# Nanobody substitutions at the surface of YbeY

The target was endoribonuclease YbeY from Acidobacteriota, a member of a family involved in bacterial ribosomal RNA maturation. The site spanned exposed strands, neighbouring loops and one face of a helix, mixing charged and aromatic side chains.

Target sequence: MEVETRSSASGAPSPARVRRVLSAAAAALGRRARDVSVYFCGDRRMTGLNRRWRRRSGPTDVLAFPAGGADSRFLGDIVISVPYATRQARHRGENVSREMDRLLLHGYLHLLGYDHETDHGQMEALESKLRRRLGIAEKTR

Starting nanobody: QVQLVESGGGLVQAEGSLRLSCLVSGDISNILSLGWYRQAPGKQREFVARIFYSGSASYADSVRGRFTISKDNSKKTLYLQMGSLQPEDTAVYYCRLLLDGDYWGQGTQVTVSS

The predicted pose of the binder on its target:
Amino acid sequence: MEVETRSSASGAPSPARVRRVLSAAAAALGRRARDVSVYFCGDRRMTGLNRRWRRRSGPTDVLAFPAGGADSRFLGDIVISVPYATRQARHRGENVSREMDRLLLHGYLHLLGYDHETDHGQMEALESKLRRRLGIAEKTR
Amino acid sequence: QVQLVESGGGLVQAEGSLRLSCLVSGDISNILSLGWYRQAPGKQREFVARIFYSGSASYADSVRGRFTISKDNSKKTLYLQMGSLQPEDTAVYYCRLLLDGDYWGQGTQVTVSS
Repeated sequence: MEVETRSSASGAPSPARVRRVLSAAAAALGRRARDVSVYFCGDRRMTGLNRRWRRRSGPTDVLAFPAGGADSRFLGDIVISVPYATRQARHRGENVSREMDRLLLHGYLHLLGYDHETDHGQMEALESKLRRRLGIAEKTR
Repeated sequence: QVQLVESGGGLVQAEGSLRLSCLVSGDISNILSLGWYRQAPGKQREFVARIFYSGSASYADSVRGRFTISKDNSKKTLYLQMGSLQPEDTAVYYCRLLLDGDYWGQGTQVTVSS
């Protein structure tokens, strides 16, 4: 699995951590290793993407852009707003690093085709299971 | 503001070659994703190739070893060199750019005759 990590915002996780989280998620799911691109940005960039991709106003924490097709070594792109994620982590009383891991996992499941808005809770259940297995479940360190 | 114009498509015989070009206009600082997709009649659009910021590339399994993606930053142009073309490669080929939005070109037709 090749994971390209880029950031235009300060406070993003290291590329090594991003690769570790996504590789562990793929292994836990027994999935074929496929390439992923992850980009960390600010709220302005996220607001533009969210408007055009989701047709919603304002920023969000994570967006996923699937490449599509089972014949692809490239799975898709994940975009995370660092300042949005930081504010959410602080509001929840969570560690920012753990919030980033959660958003990475969430974006990855979307790239695999899971959609919590149209399923019967399958994505949420899987996400919780993976977070527990990978040690990114909600608990104090 | 950002526009993508594909060119270089056409009719070619099986085992032939084509080079597609995608001219990118506008400010392309902070490109998140840049690549090629294709859509055959009656099928969904599918991934063909992507070039990473590092310069490495990822390909669909069906085109690996036959197609080469590259870019020329001075000309703001993305290329797809297609070799050993087969009738199954017949499709409209699209350039795709993820920047401050998800941008697609209008496409260029590639037709491979047997």

All structures and changes in binding came from computation, not experiment. Numbering runs sequentially along each chain and follows no antibody scheme. Each trial altered the parent, meaning the best nanobody so far, and substitutions were carried forward only when the variant became the new parent.

1. Phe52 to Arg changed a CDR2 residue that lay against target Glu4 and Phe74. This was predicted to improve binding, and the variant became the parent. The arginine still rested on Glu4 but left Phe74. Elsewhere, binder Asp102 and Tyr103 gained packing, while binder Arg50 lost its links to target Ser37 and Asp77. A positive charge may suit this acidic neighbourhood better than a ring.

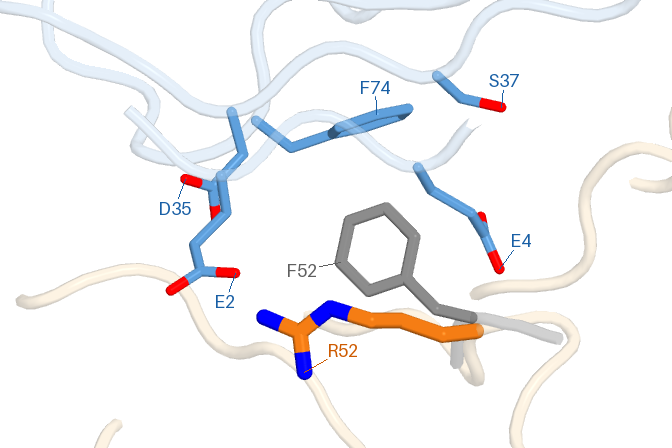
Phe52 to Arg is shown with the old side chain gray, the new one orange and target residues, including Glu2, Glu4 and Phe74, blue. Dashes in these pictures mark polar contacts in a single prediction; the text follows the consensus of the predictions, so the two can differ.

2. Leu32 to Phe in CDR1 was paired with Leu98 to Arg in CDR3. Leu32 had touched target Tyr39, and Leu98 target Phe65 and Asp77. The pair was predicted to impair binding severely. Phe32 added target Val79, while Arg98 formed a salt bridge with Asp77 and hydrogen bonds to the target backbone. However, the nanobody shifted and its Ser33 lost a hydrogen bond to Asp77, suggesting that the larger side chains did not fit the original pose.

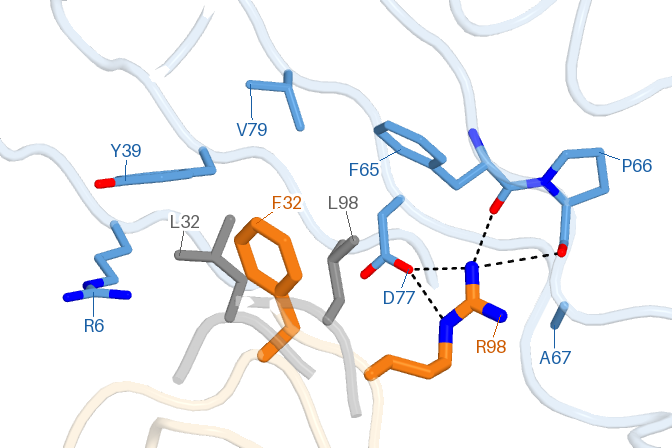
Leu32 to Phe and Leu98 to Arg are shown with target Tyr39, Phe65, Asp77 and Val79.

3. Ile31 to Asn in CDR1 came with Tyr59 to Arg in CDR2. Ile31 had made a backbone hydrogen bond to target Arg6, and Tyr59 had only grazed target Arg73. Predicted binding improved, and both substitutions entered the parent. The backbone bond persisted and Arg59 remained at the margin, so the contacts did not explain the gain.

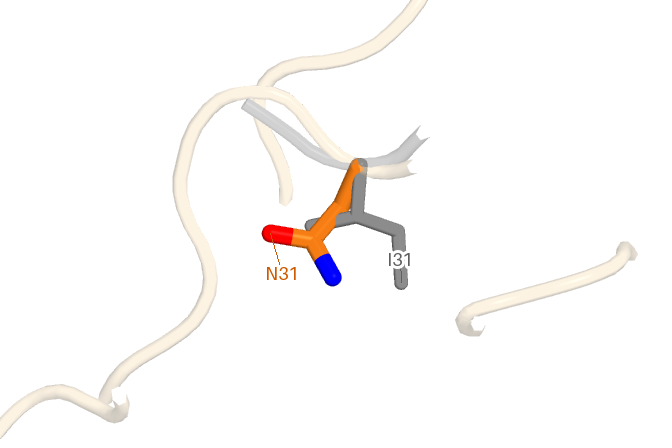
Ile31 to Asn is shown with no target residue near enough to draw.

4. Leu32 to Ile and Leu99 to Trp altered the CDR1 contact with target Tyr39 and a CDR3 residue that scarcely reached target Arg45 and Leu49. Together they were predicted to improve binding, giving a new parent. Ile32 touched both Tyr39 and target Val79, and Trp99 settled against Tyr39 and Arg45. The branched side chain and broad indole probably covered this patch more fully, though their contributions were not separated.

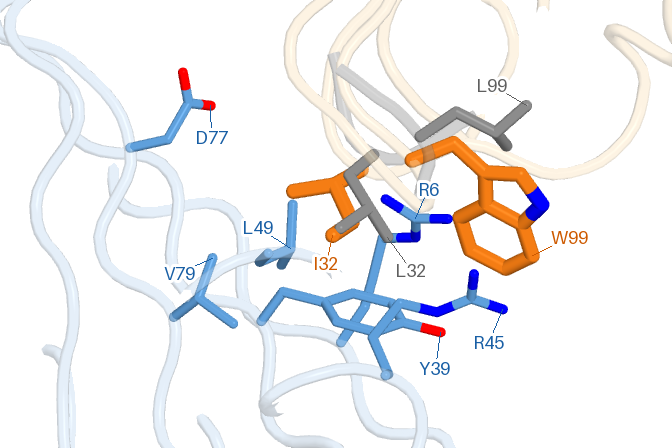
Leu32 to Ile and Leu99 to Trp appear beside target Tyr39, Arg45, Leu49 and Val79.

5. Asp102 to Leu and Tyr103 to Arg changed adjacent CDR3 residues. Asp102 had touched target Phe65, while Tyr103 had lain against target Arg52 and hydrogen-bonded to it. The combination was predicted to impair binding. Leu102 added target Trp53, but Arg103 brought a like charge near target Arg52, and binder Trp99 lost its packing. Repulsion and lost contacts plausibly outweighed the hydrophobic gain.

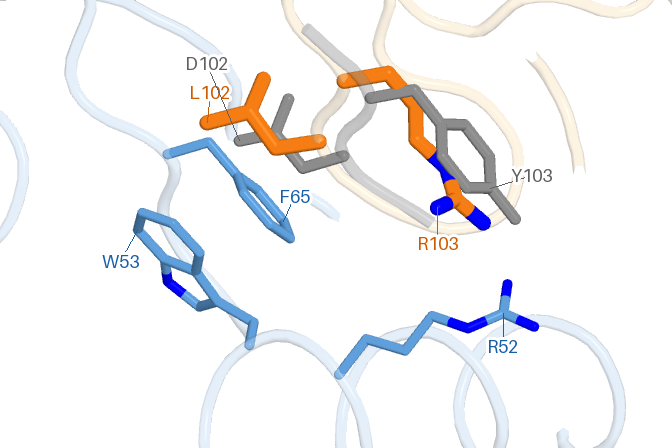
Asp102 to Leu and Tyr103 to Arg are shown with target Arg52, Trp53 and Phe65.

6. Tyr103 to Glu changed only the residue that packed and hydrogen-bonded with target Arg52. Predicted binding was greatly impaired, and the nanobody could not be placed reliably. An opposite charge was apparently no replacement for the tyrosine's ring and hydroxyl.

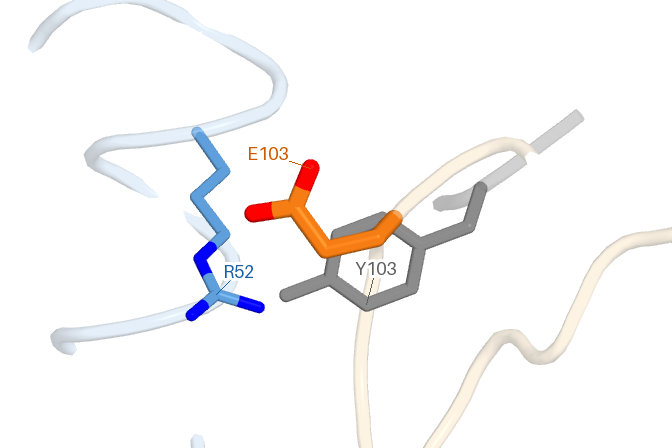
Tyr103 to Glu appears with target Arg52.

7. Ile32 to Tyr was combined with Tyr53 to Arg in CDR2. Ile32 had contacted target Tyr39 and Val79; Tyr53 had rested on target Arg6, with a backbone hydrogen bond to target Glu4. These substitutions were predicted to impair binding sharply. Tyr32 gained hydrogen bonds to the target backbone, but Arg53 put a positive charge against Arg6, and the parent's salt bridge between binder Arg52 and target Glu2 disappeared. Repulsion was a likely contributor.

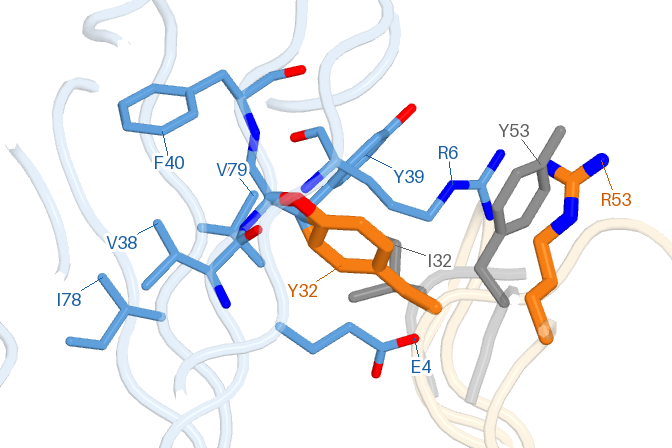
Ile32 to Tyr and Tyr53 to Arg are shown among target Glu4, Arg6, Val38, Tyr39 and Val79.

8. Tyr53 to Ser and Leu98 to Lys replaced the ring on target Arg6 and the leucine against target Phe65 and Asp77. The predicted impairment of binding was large, and no dependable pose emerged. Serine offers little packing surface and lysine is costly to bury, so either could have been responsible.

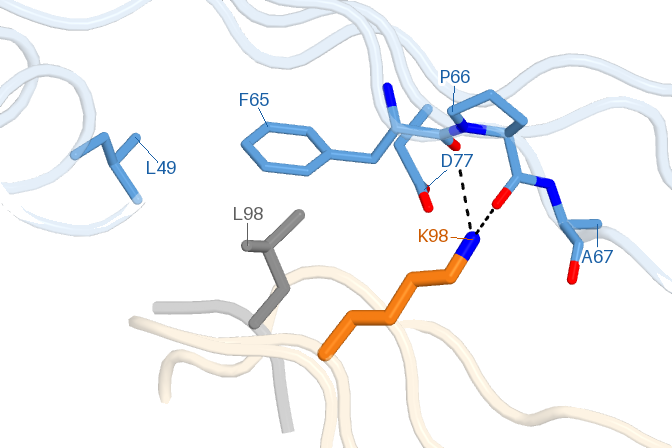
Leu98 to Lys appears near target Leu49, Phe65 and Asp77.

9. Arg96 to Val and Asp102 to Asn, both in CDR3, changed a salt-bridge partner of target Asp77 and a contact with target Phe65, respectively. The pair was predicted to impair binding heavily, leaving the pose uncertain. Valine cannot pair with a carboxylate, which made the salt bridge the likelier cause, although it was not tested alone.

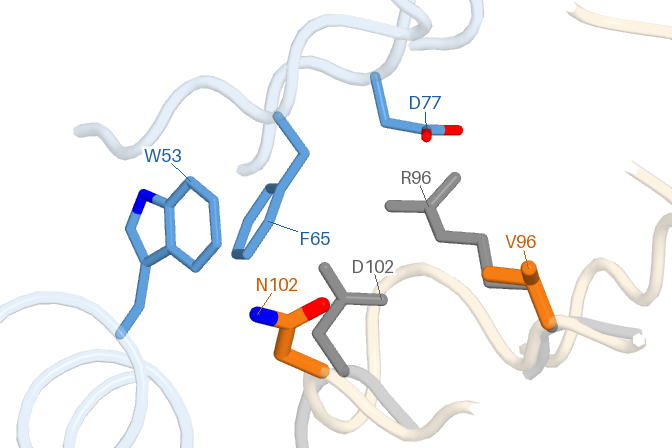
Arg96 to Val and Asp102 to Asn are overlaid on the parent's pose beside target Trp53, Phe65 and Asp77.

10. Arg50 to Gln in CDR2 accompanied Gly101 to Thr in CDR3. Arg50 had formed a salt bridge with target Glu4 and leaned on target Phe74, while Gly101 had just brushed target Leu49 and Arg52. Binding was predicted to be much impaired. Gln50 kept only Phe74, Thr101 found no consistent partner, and the pose moved. The lost charge and a less flexible loop may both have mattered.

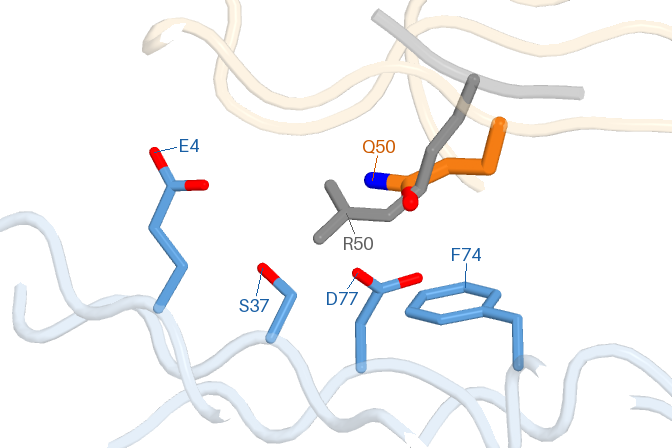
Arg50 to Gln is shown with target Glu4, Ser37, Phe74 and Asp77.

11. Ser33 to Gly in CDR1 and Tyr103 to Leu replaced residues hydrogen-bonded to target Asp77 and Arg52, respectively. This was predicted to impair binding strongly. Gly33 hardly reached Asp77, and Leu103 retained only packing against target Arg52. Removing both hydroxyls probably hurt, as did the reduced packing at binder Ile32 and Trp99.

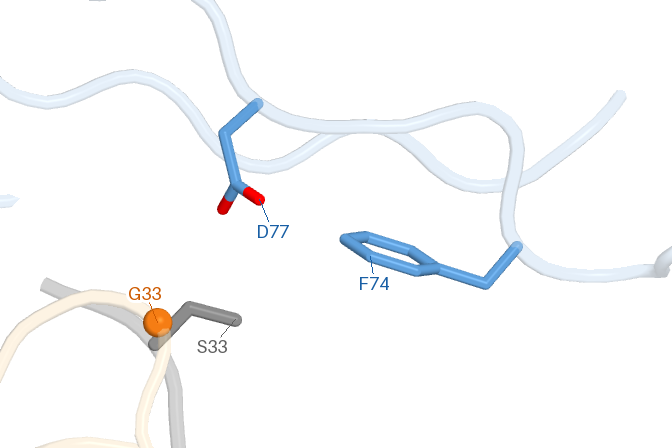
Ser33 to Gly appears beside target Phe74 and Asp77.

12. Arg50 to Gln, now alone, changed the residue that engaged target Glu4 and Phe74. It was predicted to impair binding. Glutamine kept Phe74 but lost the Glu4 salt bridge, and binder Ser33 and Arg52 lost their bonds to target Asp77 and Glu2. The charge seemed to support a wider polar network, and the greater loss in trial 10 suggested an added cost from Thr101.

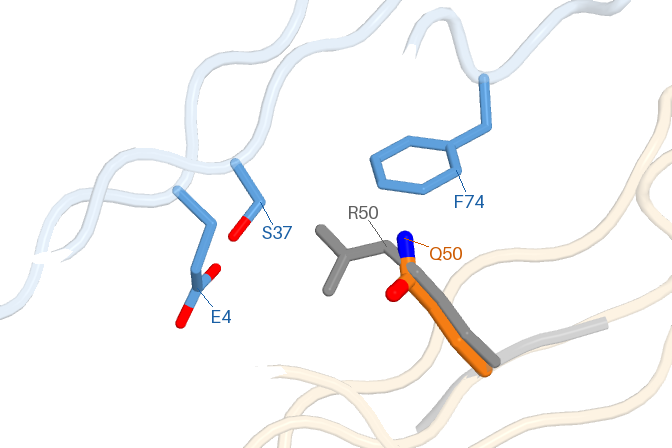
Arg50 to Gln appears with target Glu4, Ser37 and Phe74.

13. Tyr53 to His and Asp102 to Thr altered the side chains lying on target Arg6 and Phe65, respectively. The two were predicted to impair binding greatly. His53 preserved the backbone hydrogen bond to target Glu4 but no longer covered Arg6, and Thr102 made no lasting contact. Losing packing in two separate places likely accounted for the result.

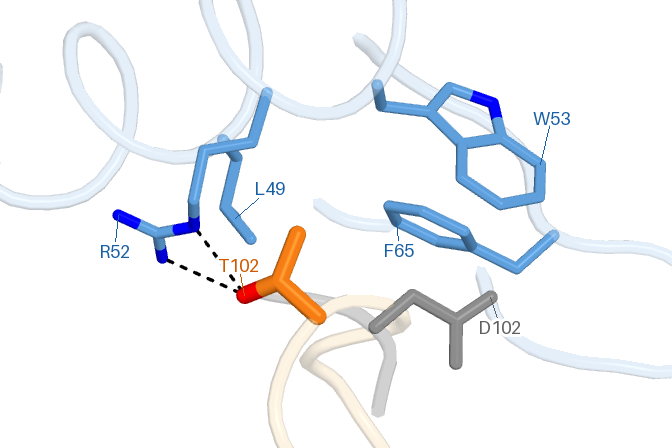
Asp102 to Thr is shown near target Leu49, Arg52, Trp53 and Phe65.

14. Ile32 to Leu restored the starting residue at the contact with target Tyr39 and Val79, while Tyr103 to Met changed the partner of target Arg52. Predicted binding was severely impaired, with no trustworthy pose to inspect. Earlier parents had accommodated Leu32, so suspicion fell more on the loss of tyrosine.

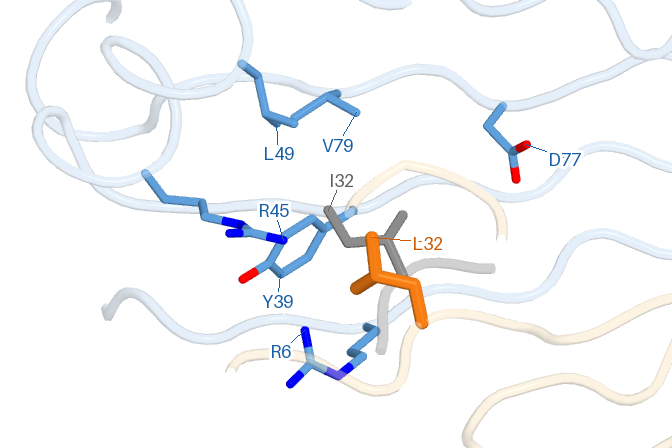
Ile32 to Leu appears among target Arg6, Tyr39 and Val79.

15. Arg50 to Tyr put a ring where arginine had met target Glu4 and Phe74. The substitution was predicted to impair binding. Tyr50 maintained the Phe74 contact, and binder Asn30 and Ser58 gained hydrogen bonds, but the salt bridges to target Glu4 and Glu2 were gone. As with glutamine, packing without charge appeared insufficient.

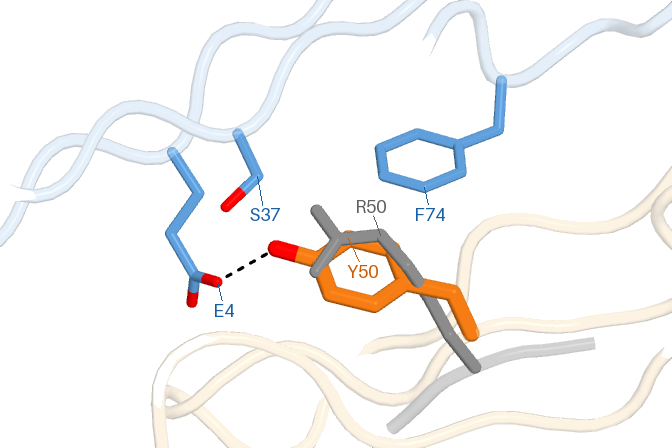
Arg50 to Tyr is shown beside target Glu4, Ser37 and Phe74.

16. Arg50 to Asn and Asp102 to Leu changed the partner of target Glu4 and Phe74 and the residue on target Phe65. A large impairment of binding was predicted. Asn50 kept Phe74 while binder Arg52 took over the Glu4 salt bridge, and Leu102 traded Phe65 for target Trp53. Binder Ile32 and Trp99 both lost packing, which the new contacts apparently could not offset.

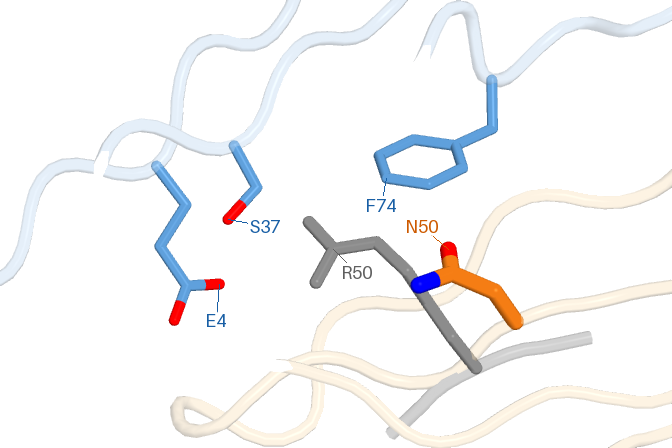
Arg50 to Asn appears with target Glu4, Ser37 and Phe74.

17. Ile32 to Phe and Ser33 to Pro changed the CDR1 residues that packed against target Tyr39 and Val79 and hydrogen-bonded to target Asp77, respectively. They were predicted to impair binding sharply. Phe32 kept Tyr39 but exchanged Val79 for target Arg6, Pro33 lost the hydrogen bond, and binder Trp99 left Tyr39. A bulky ring beside a rigid proline may have reshaped the loop.

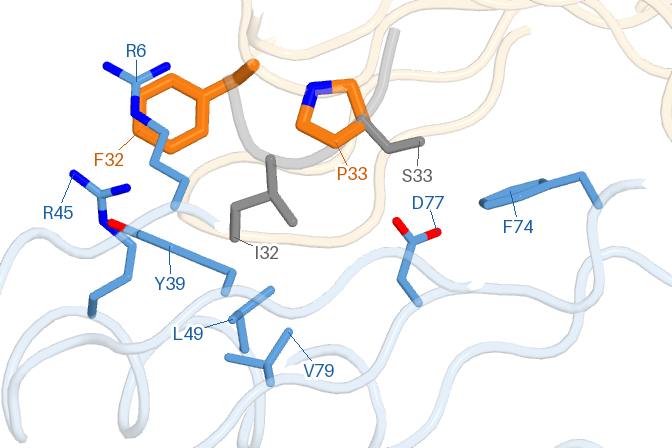
Ile32 to Phe and Ser33 to Pro are shown with target Arg6, Tyr39, Asp77 and Val79.

The best design was the parent established in trial 4, carrying Ile31 to Asn, Leu32 to Ile, Phe52 to Arg, Tyr59 to Arg and Leu99 to Trp. It was predicted to bind far better than the starting nanobody, with a confidently modelled interface.

Final nanobody: QVQLVESGGGLVQAEGSLRLSCLVSGDISNNISLGWYRQAPGKQREFVARIRYSGSASRADSVRGRFTISKDNSKKTLYLQMGSLQPEDTAVYYCRLLWDGDYWGQGTQVTVSS

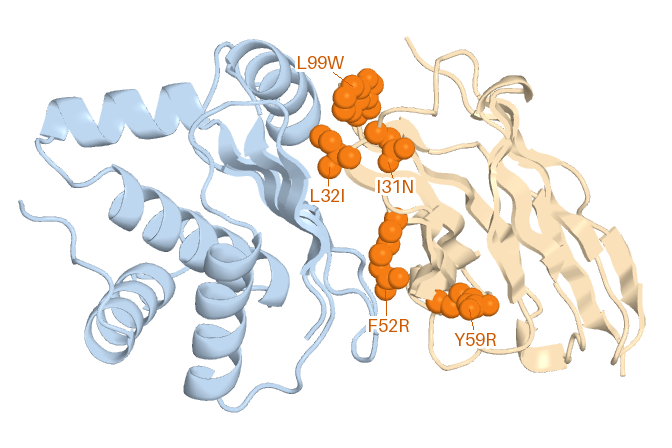
The final complex shows the target in pale blue and the nanobody in pale orange, with side chains that differ from the start as orange spheres.

Against this target, the predictions favored arginines facing the acidic residues: binder Arg50 at target Glu4, binder Arg52 at target Glu2, and binder Arg96 at target Asp77, which also accepted a hydrogen bond from binder Ser33. Facing the target's arginines they favored aromatic rings, with binder Tyr53, Trp99 and Tyr103 on target Arg6, Arg45 and Arg52, respectively. Moderately sized aliphatic side chains suited the patches between, with binder Ile32 on target Tyr39 and Val79 and binder Leu98 on target Phe65, which binder Asp102 also touched. Single substitutions supported the choices at binder positions 50, 52 and 103, while the rest relied on paired changes and modelled contacts. The predictions argued against removing the salt bridges, replacing the tyrosines with charged or smaller residues, and enlarging binder positions 32 or 98, even when new contacts appeared.